# Redesigning a minibinder for a peptidyl-prolyl isomerase

The target is a peptidyl-prolyl cis-trans isomerase from unclassified Candidatus Saccharibacteria.

Target sequence: MPEFTPVGDVSELQATDKTVGDGQTAAENSNVIVQYIGALASNGIIFDTSLDTDQPAAFNLNEVIPGFRQGIIGMKVGGTRQILIPSDLGYGEQGTTGIPPNSDLVFTVSLLNVSN

Starting binder: MRIEDEEFEELVRLLLEEIEDFPEEEKERLKERLGIEEIEDIPEKLRTYEVNVMITRDKDGNLFVAYFFYDDDGNPPVVLEIYNGKISARLSKI

A model of the two together, with the target as the first chain:
């Protein structure tokens, strides 16, 4: 799995494919199955990951933070993408457990399946 | 979408067995999310929902199954995941 290096400030959503998949494309409102690592952009501290247990994670894209949703749209099954999320598309000024206020985020996401 | 009655009965059996081991706080959140008074009410409640089923395999070939249960009120789906014979419910978004 990729190691995370601190990215610093993130001013806008950015997505970079590490691998482009050849399967079905994730769209608005998709249900997805992924493996992921989420870390604070400023210092690289991982706040959440599916990889501790290798258990995949299932999400409805309407229920995740906007940056995660927007970053996954357009991915094809089999792909892996790094997604840089400014705090206003993440947990905002409030933050949440393990994520301070105004935290920019970085995710690495591998898309295992999609249901549109 | 509907799943077959046999599949639903098996899912519910696994779910109830797994929920017995949930922390009380998690059980209360699940009951509140579903609008039920007792965990034993879950089968009847979920049978009224529409379901989307998704499947994948991990790198070792182990099956992962996700069930997305939707009510008619536009609430977020209840997501149940089965992996290695264990079920979990996802109550919060990423």
């Amino acid at each position: 799995m990729p190691e995370f290096t601190p990215v610093g400030d993130v001013s806008e959503l950015q997505a970079t494919d590490k691998t482009v998949g050849d399967g079905q494309t994730a769209a608005e409102n998709s249900n997805v199955i992924v493996q992921y690592i989420g870390a604070l952009a400023s210092n690289g501290i991982i706040f959440d990951t599916s990889l501790d247990t290798d258990q995949p994670a299932a999400f409805n894209l309407n229920e995740v933070i906007p940056g995660f949703r927007q970053g996954i749209i357009g991915m094809k099954v089999g792909g892996t993408r790094q997604i840089l999320i400014p705090s206003d598309l993440g947990y905002g000024e409030q933050g949440t457990t393990g994520i301070p206020p105004n935290s920019d985020l970085v995710f690495t996401v591998s898309l295992l399946n999609v249901s549109n | 979408m509907r799943i077959e009655d046999e599949e639903f009965e098996e899912l519910v059996r696994l779910l109830l067995e797994e929920i017995e081991d949930f922390p009380e706080e998690e059980k209360e959140r699940l009951k509140e999310r579903l609008g039920i008074e007792e965990i034993e009410d879950i089968p009847e409640k979920l049978r009224t929902y529409e379901v989307n089923v998704m499947i994948t395999r991990d790198k070792d070939g182990n099956l992962f199954v996700a069930y997305f249960f939707y009510d008619d009120d536009g609430n977020p789906p209840v997501v149940l995941e089965i992996y290695n014979g264990k079920i979990s419910a996802r109550l919060s978004k990423i």

All structures and binding outcomes here were predicted by a model, and none was measured experimentally.

## The face of the binder's sheet

The first variant was S88→D, on the binder's fourth strand, where the serine grazed target Q55. It was predicted to weaken binding, so the starting design remained the baseline, the best design so far. The aspartate also only grazed Q55, while binder R90 lost contact with target F59. The added negative charge may have drawn that arginine away.

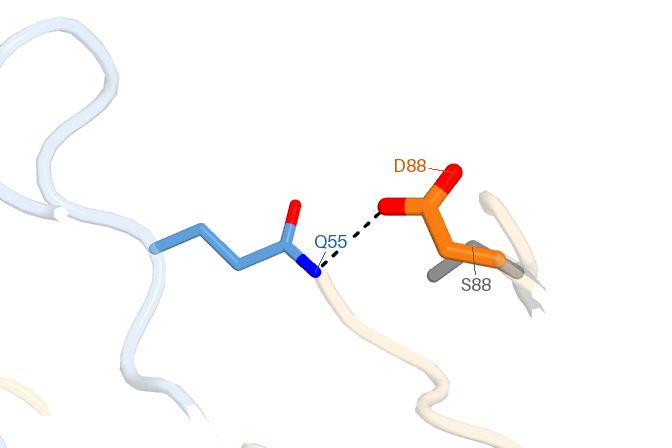
S88→D beside target Q55, with the old side chain gray, the new one orange and the target blue. Here and below, any dashes link polar atoms that lie close in one sampled model; only those that persist from model to model count as bonds in the text.

M54→K/A66→L/Y83→T changed the first three strands. Binder M54 had nestled among target N31, V32, I33 and N113 to S115, while A66 brushed target A58 and Y83 lay against target Q55 and P56. This variant was far inferior by the score, with no reliable placement on the target. Burying a charge at position 54 could be costly, though any of the mutations might be responsible.

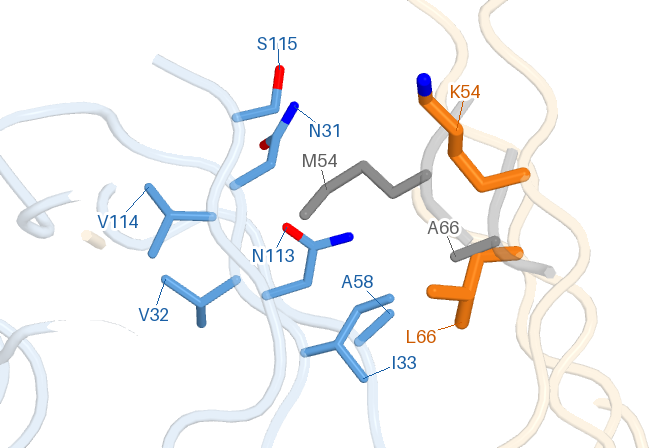
M54→K and A66→L, overlaid on the baseline's pose, near target N31 to I33, A58 and N113 to S115.

F64→I replaced a second-strand ring that covered target I33 and Q55 to A58. Predicted binding weakened sharply, and the model could not settle on a complex. Isoleucine is hydrophobic too, but its short, branched shape probably could not span the same surface.

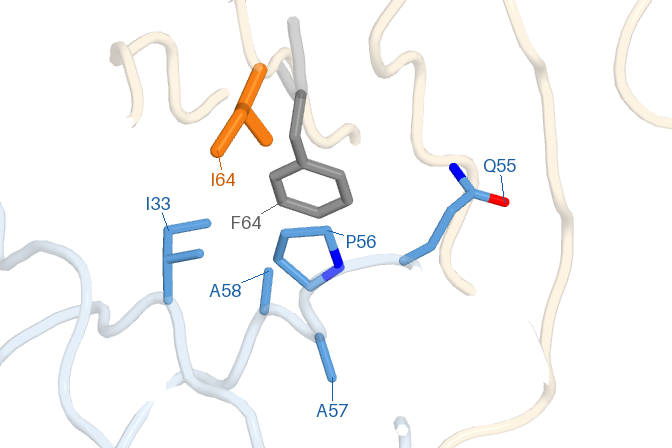
F64→I with target I33 and Q55 to A58.

On the third strand, E81→K swapped out a glutamate that hydrogen-bonded to target Q55 and the backbone of A58. The variant was much inferior by the score and had no dependable binding mode. Glutamate accepts hydrogen bonds and lysine donates them, so the exchange likely left those partners unsatisfied.

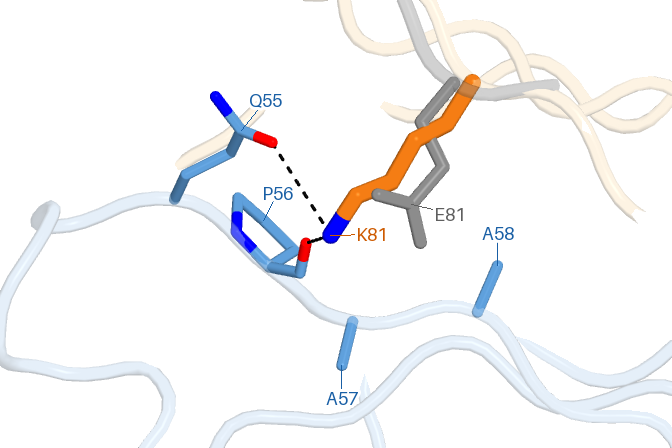
E81→K with target Q55 to A58.

T56→Y enlarged a first-strand residue resting against target I33 and L112. It was predicted to strengthen binding and became the baseline. The tyrosine kept those neighbors, and its ring probably covered their nonpolar side chains more fully. The gain came despite losing binder K59's salt bridge to target D54 and binder Y70's hydrogen bond to target N60.

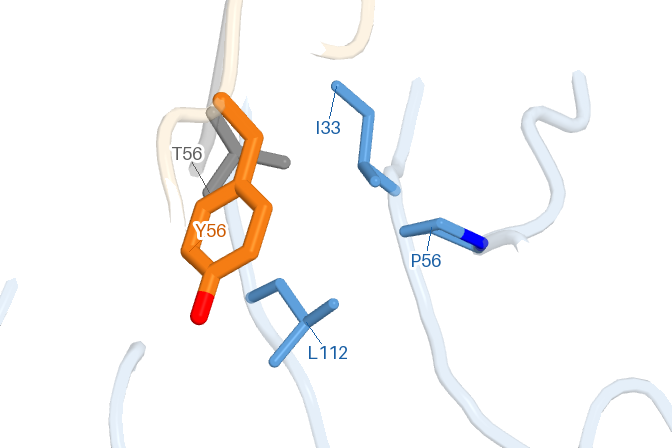
T56→Y with target I33, P56 and L112.

## Around the target's N60 and Q55

P76→V altered a binder loop where the proline touched target E63. Predicted binding was essentially unchanged, and the mutation was set aside. Valine reached target N60 and made a backbone hydrogen bond to E63, but binder P77 let go of N60, perhaps evening the trade.

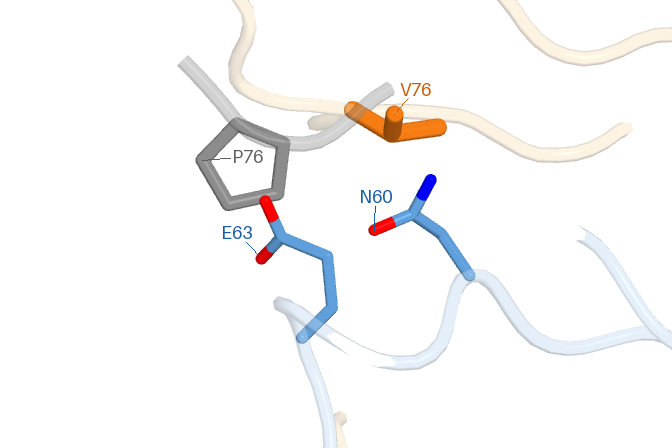
P76→V with target N60 and E63.

In Y70→S/Y83→E/R90→M, the outgoing Y70 had hydrogen-bonded to target N31, Y83 had lain along target D54 to P56, and R90 had leaned on target F59. The combination was predicted to weaken binding greatly, and no convincing complex emerged. Losing aromatic surface or placing an acid near D54 could each have hurt.

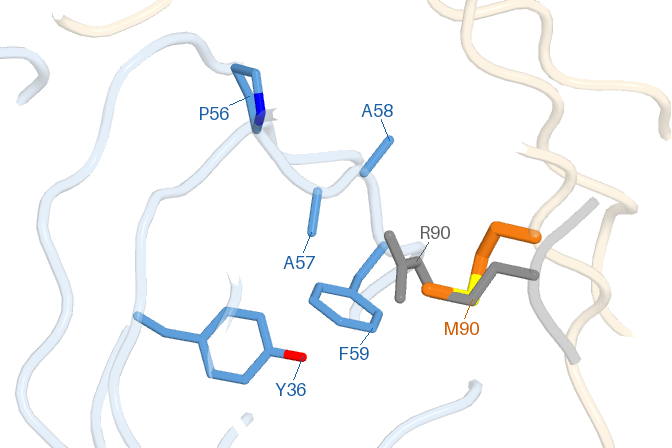
R90→M, overlaid on the baseline's pose, with target Y36 and P56 to F59.

F64→L/E81→H/S88→Q revisited the ring over target I33 and Q55 to A58, the glutamate bonded to Q55 and A58, and the serine at Q55's edge. It was inferior by the score, though still docked. Leucine reached only I33 and P56, histidine touched target A57 without the glutamate's hydrogen bonds, and glutamine merely skimmed Q55. Binder R90 also left target F59. These losses plausibly added up, but their shares are unknown.

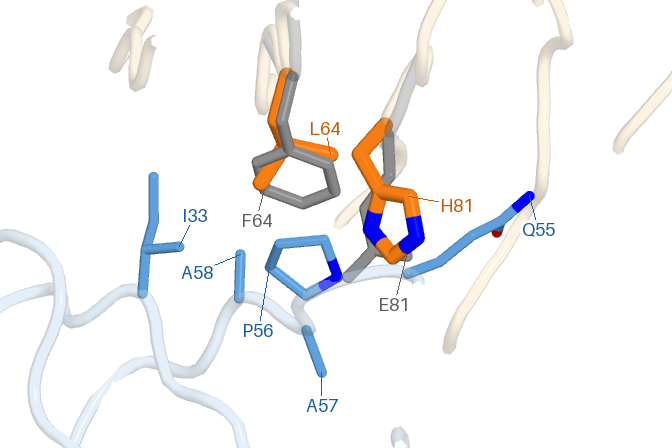
F64→L and E81→H with target I33 and Q55 to A58.

S88→R put a long, basic side chain where serine had scarcely met target Q55. The score held about level, so the baseline stayed. The arginine hydrogen-bonded to target P56's backbone, binder Y70 regained its bond to target N60, and binder R90 reached target A57. These extra contacts do not explain the flat result.

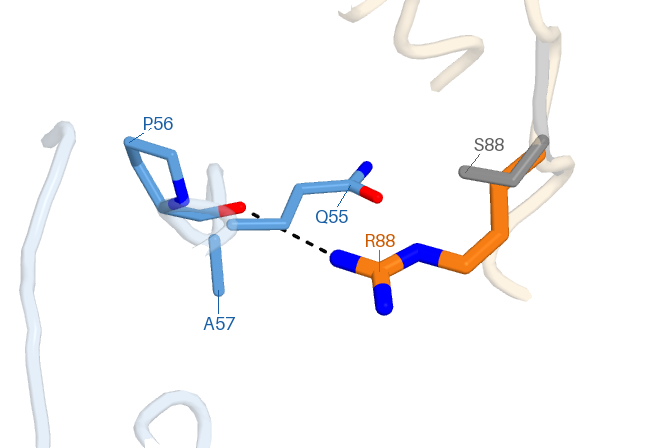
S88→R with target Q55, P56 and A57.

## The first and second strands

I55→L changed a binder residue whose backbone hydrogen-bonded to target N113. It made no real difference to predicted binding and was not kept. The bond persisted, as expected of a main-chain contact.

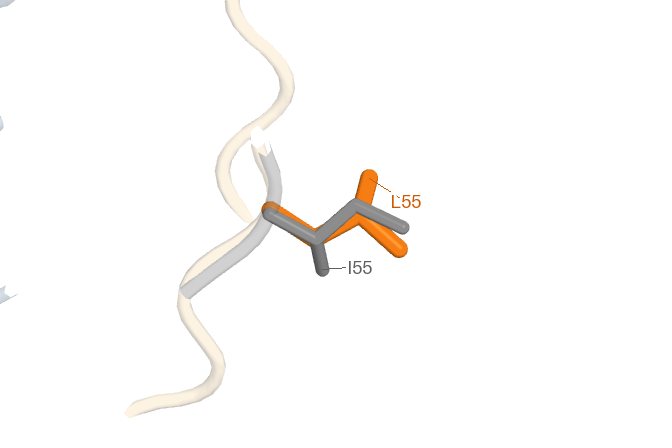
I55→L, with no target residue close enough to be drawn.

F64→H/E81→K/S92→R replaced the ring on target I33 and Q55 to A58, the glutamate bonded to Q55 and A58, and a loop serine touching target E63. The result was far inferior by the score, and its placement was uncertain. E81→K had done comparable damage alone, so this says little about the other mutations.

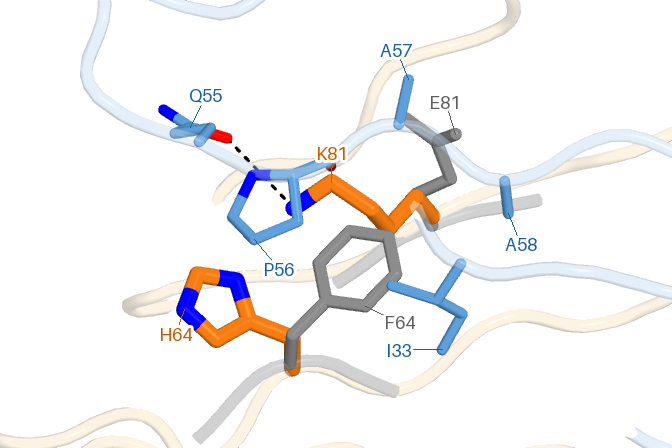
F64→H and E81→K with target I33 and Q55 to A58.

F64→A trimmed the side chain covering target I33 and Q55 to A58 down to a methyl group. Predicted binding fell steeply, with no trustworthy docking. As with isoleucine, the likely cause was lost coverage of that patch.

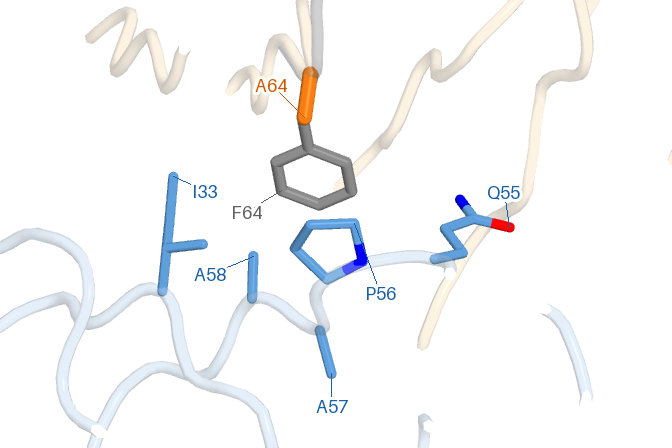
F64→A with target I33 and Q55 to A58.

F68→A removed another second-strand ring, which sat against target N31 and A58 to N60. This too was predicted to weaken binding severely, leaving the model unsure where the binder belonged. Alanine presumably left a gap in the middle of the interface.

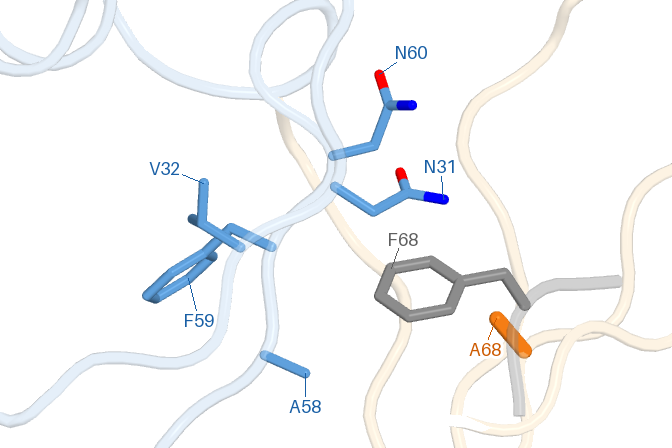
F68→A, overlaid on the baseline's pose, with target N31, V32 and A58 to N60.

M54→R/F64→M/K93→I changed the methionine between target N31 to I33 and N113 to S115, the ring over I33 and Q55 to A58, and a loop lysine whose backbone bonded to target Y91. It was greatly inferior by the score and yielded no credible complex. A charge at 54 and a missing ring at 64 are both plausible causes, but the variant cannot separate them.

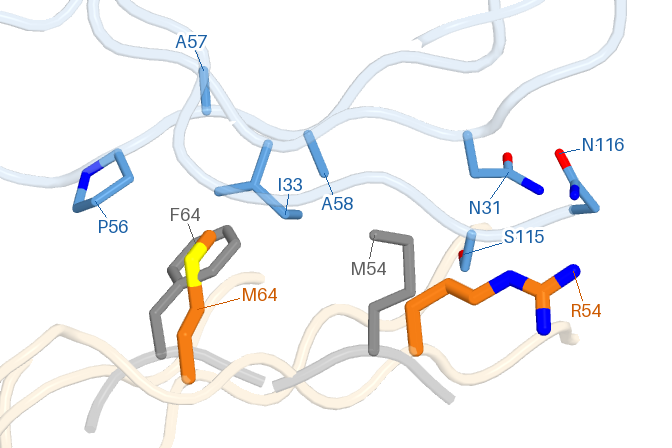
M54→R and F64→M with target N31, I33, P56 to A58, S115 and N116.

## The binder's tail and periphery

K93→N shortened the lysine near the binder's C-terminus, whose backbone had bonded to target Y91. Superior by the score, it joined Y56 in the baseline. The asparagine rested against target E63 instead, as did binder P77. Binder Y70 regained its bond to target N60, while binder I94 lost touch with target V64. A smaller, neutral residue may have let the tail settle better, though the contacts offer no clear explanation.

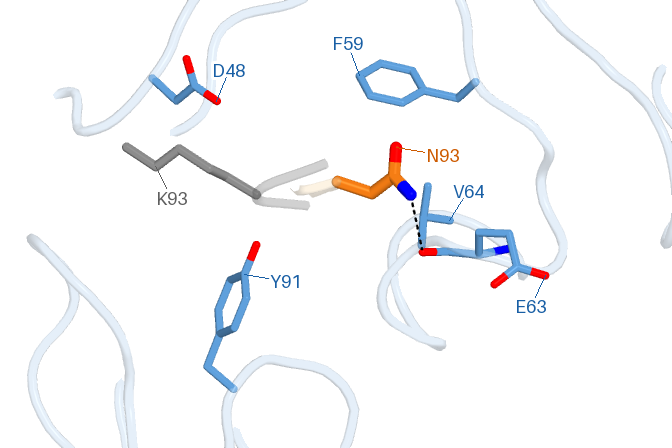
K93→N with target D48, F59, E63, V64 and Y91.

R57→E/P76→V/S88→R involved a first-strand arginine with no steady target contact, the proline on target E63 and the serine grazing target Q55. The trio was predicted to strengthen binding and was kept. Binder V76 met target N60 and formed a backbone hydrogen bond with E63, while binder R88 lay against Q55 and bonded to target P56's backbone. Binder Y56 gained P56 and binder R90 gained target A57, but binder P77 lost N60 and E63, and binder E81 lost its bond to Q55.

Binder E57 still made no steady contact. Since P76→V and S88→R had each been neutral on the previous baseline, the gain could reflect their combination, the new tail or an indirect effect of the charge reversal.

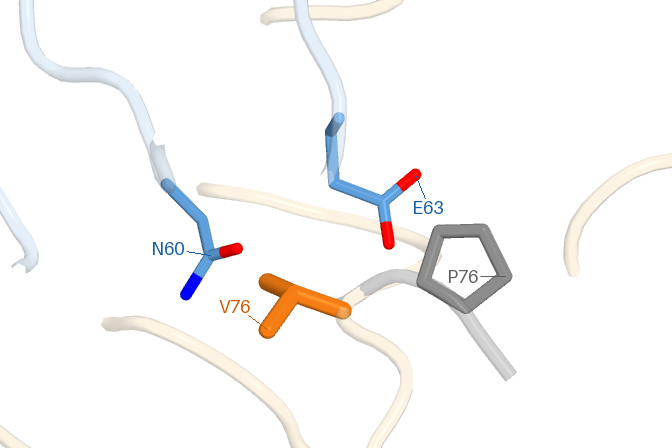
P76→V with target N60 and E63.

## What this target wants

The best design carried T56→Y/R57→E/P76→V/S88→R/K93→N. It was far superior to the start by the score, with a confidently predicted interface.

Final binder: MRIEDEEFEELVRLLLEEIEDFPEEEKERLKERLGIEEIEDIPEKLRTYEVNVMIYEDKDGNLFVAYFFYDDDGNVPVVLEIYNGKIRARLSNI

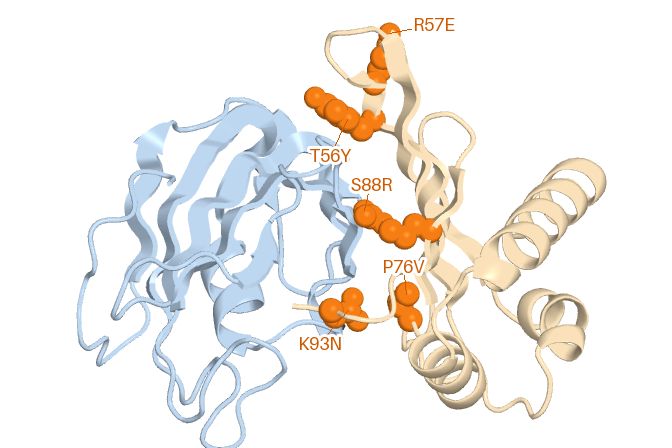
The final complex, with the target pale blue, the binder pale orange and the changed side chains as orange spheres.

The predictions favor large aromatic side chains on the binder's sheet: F64 over target I33 and Q55 to A58, F68 against target N31 and A58 to N60, and Y56 on target I33, P56 and L112. They also favor E81, which holds the backbone of target A58. Binder M54, Y70, Y83 and R90 look worth keeping, though each was only changed alongside other residues. Binder I94, never mutated, supplies a hydrophobic tip against target Y36, F59, I65, F68 and F107.

At the binder's edges, the predictions prefer asparagine to lysine at 93, accept valine at 76 and arginine at 88, and tolerate leucine at 55. They argue against shrinking F64 or F68, placing lysine at 81 or aspartate at 88, and, less certainly, burying a positive charge at 54.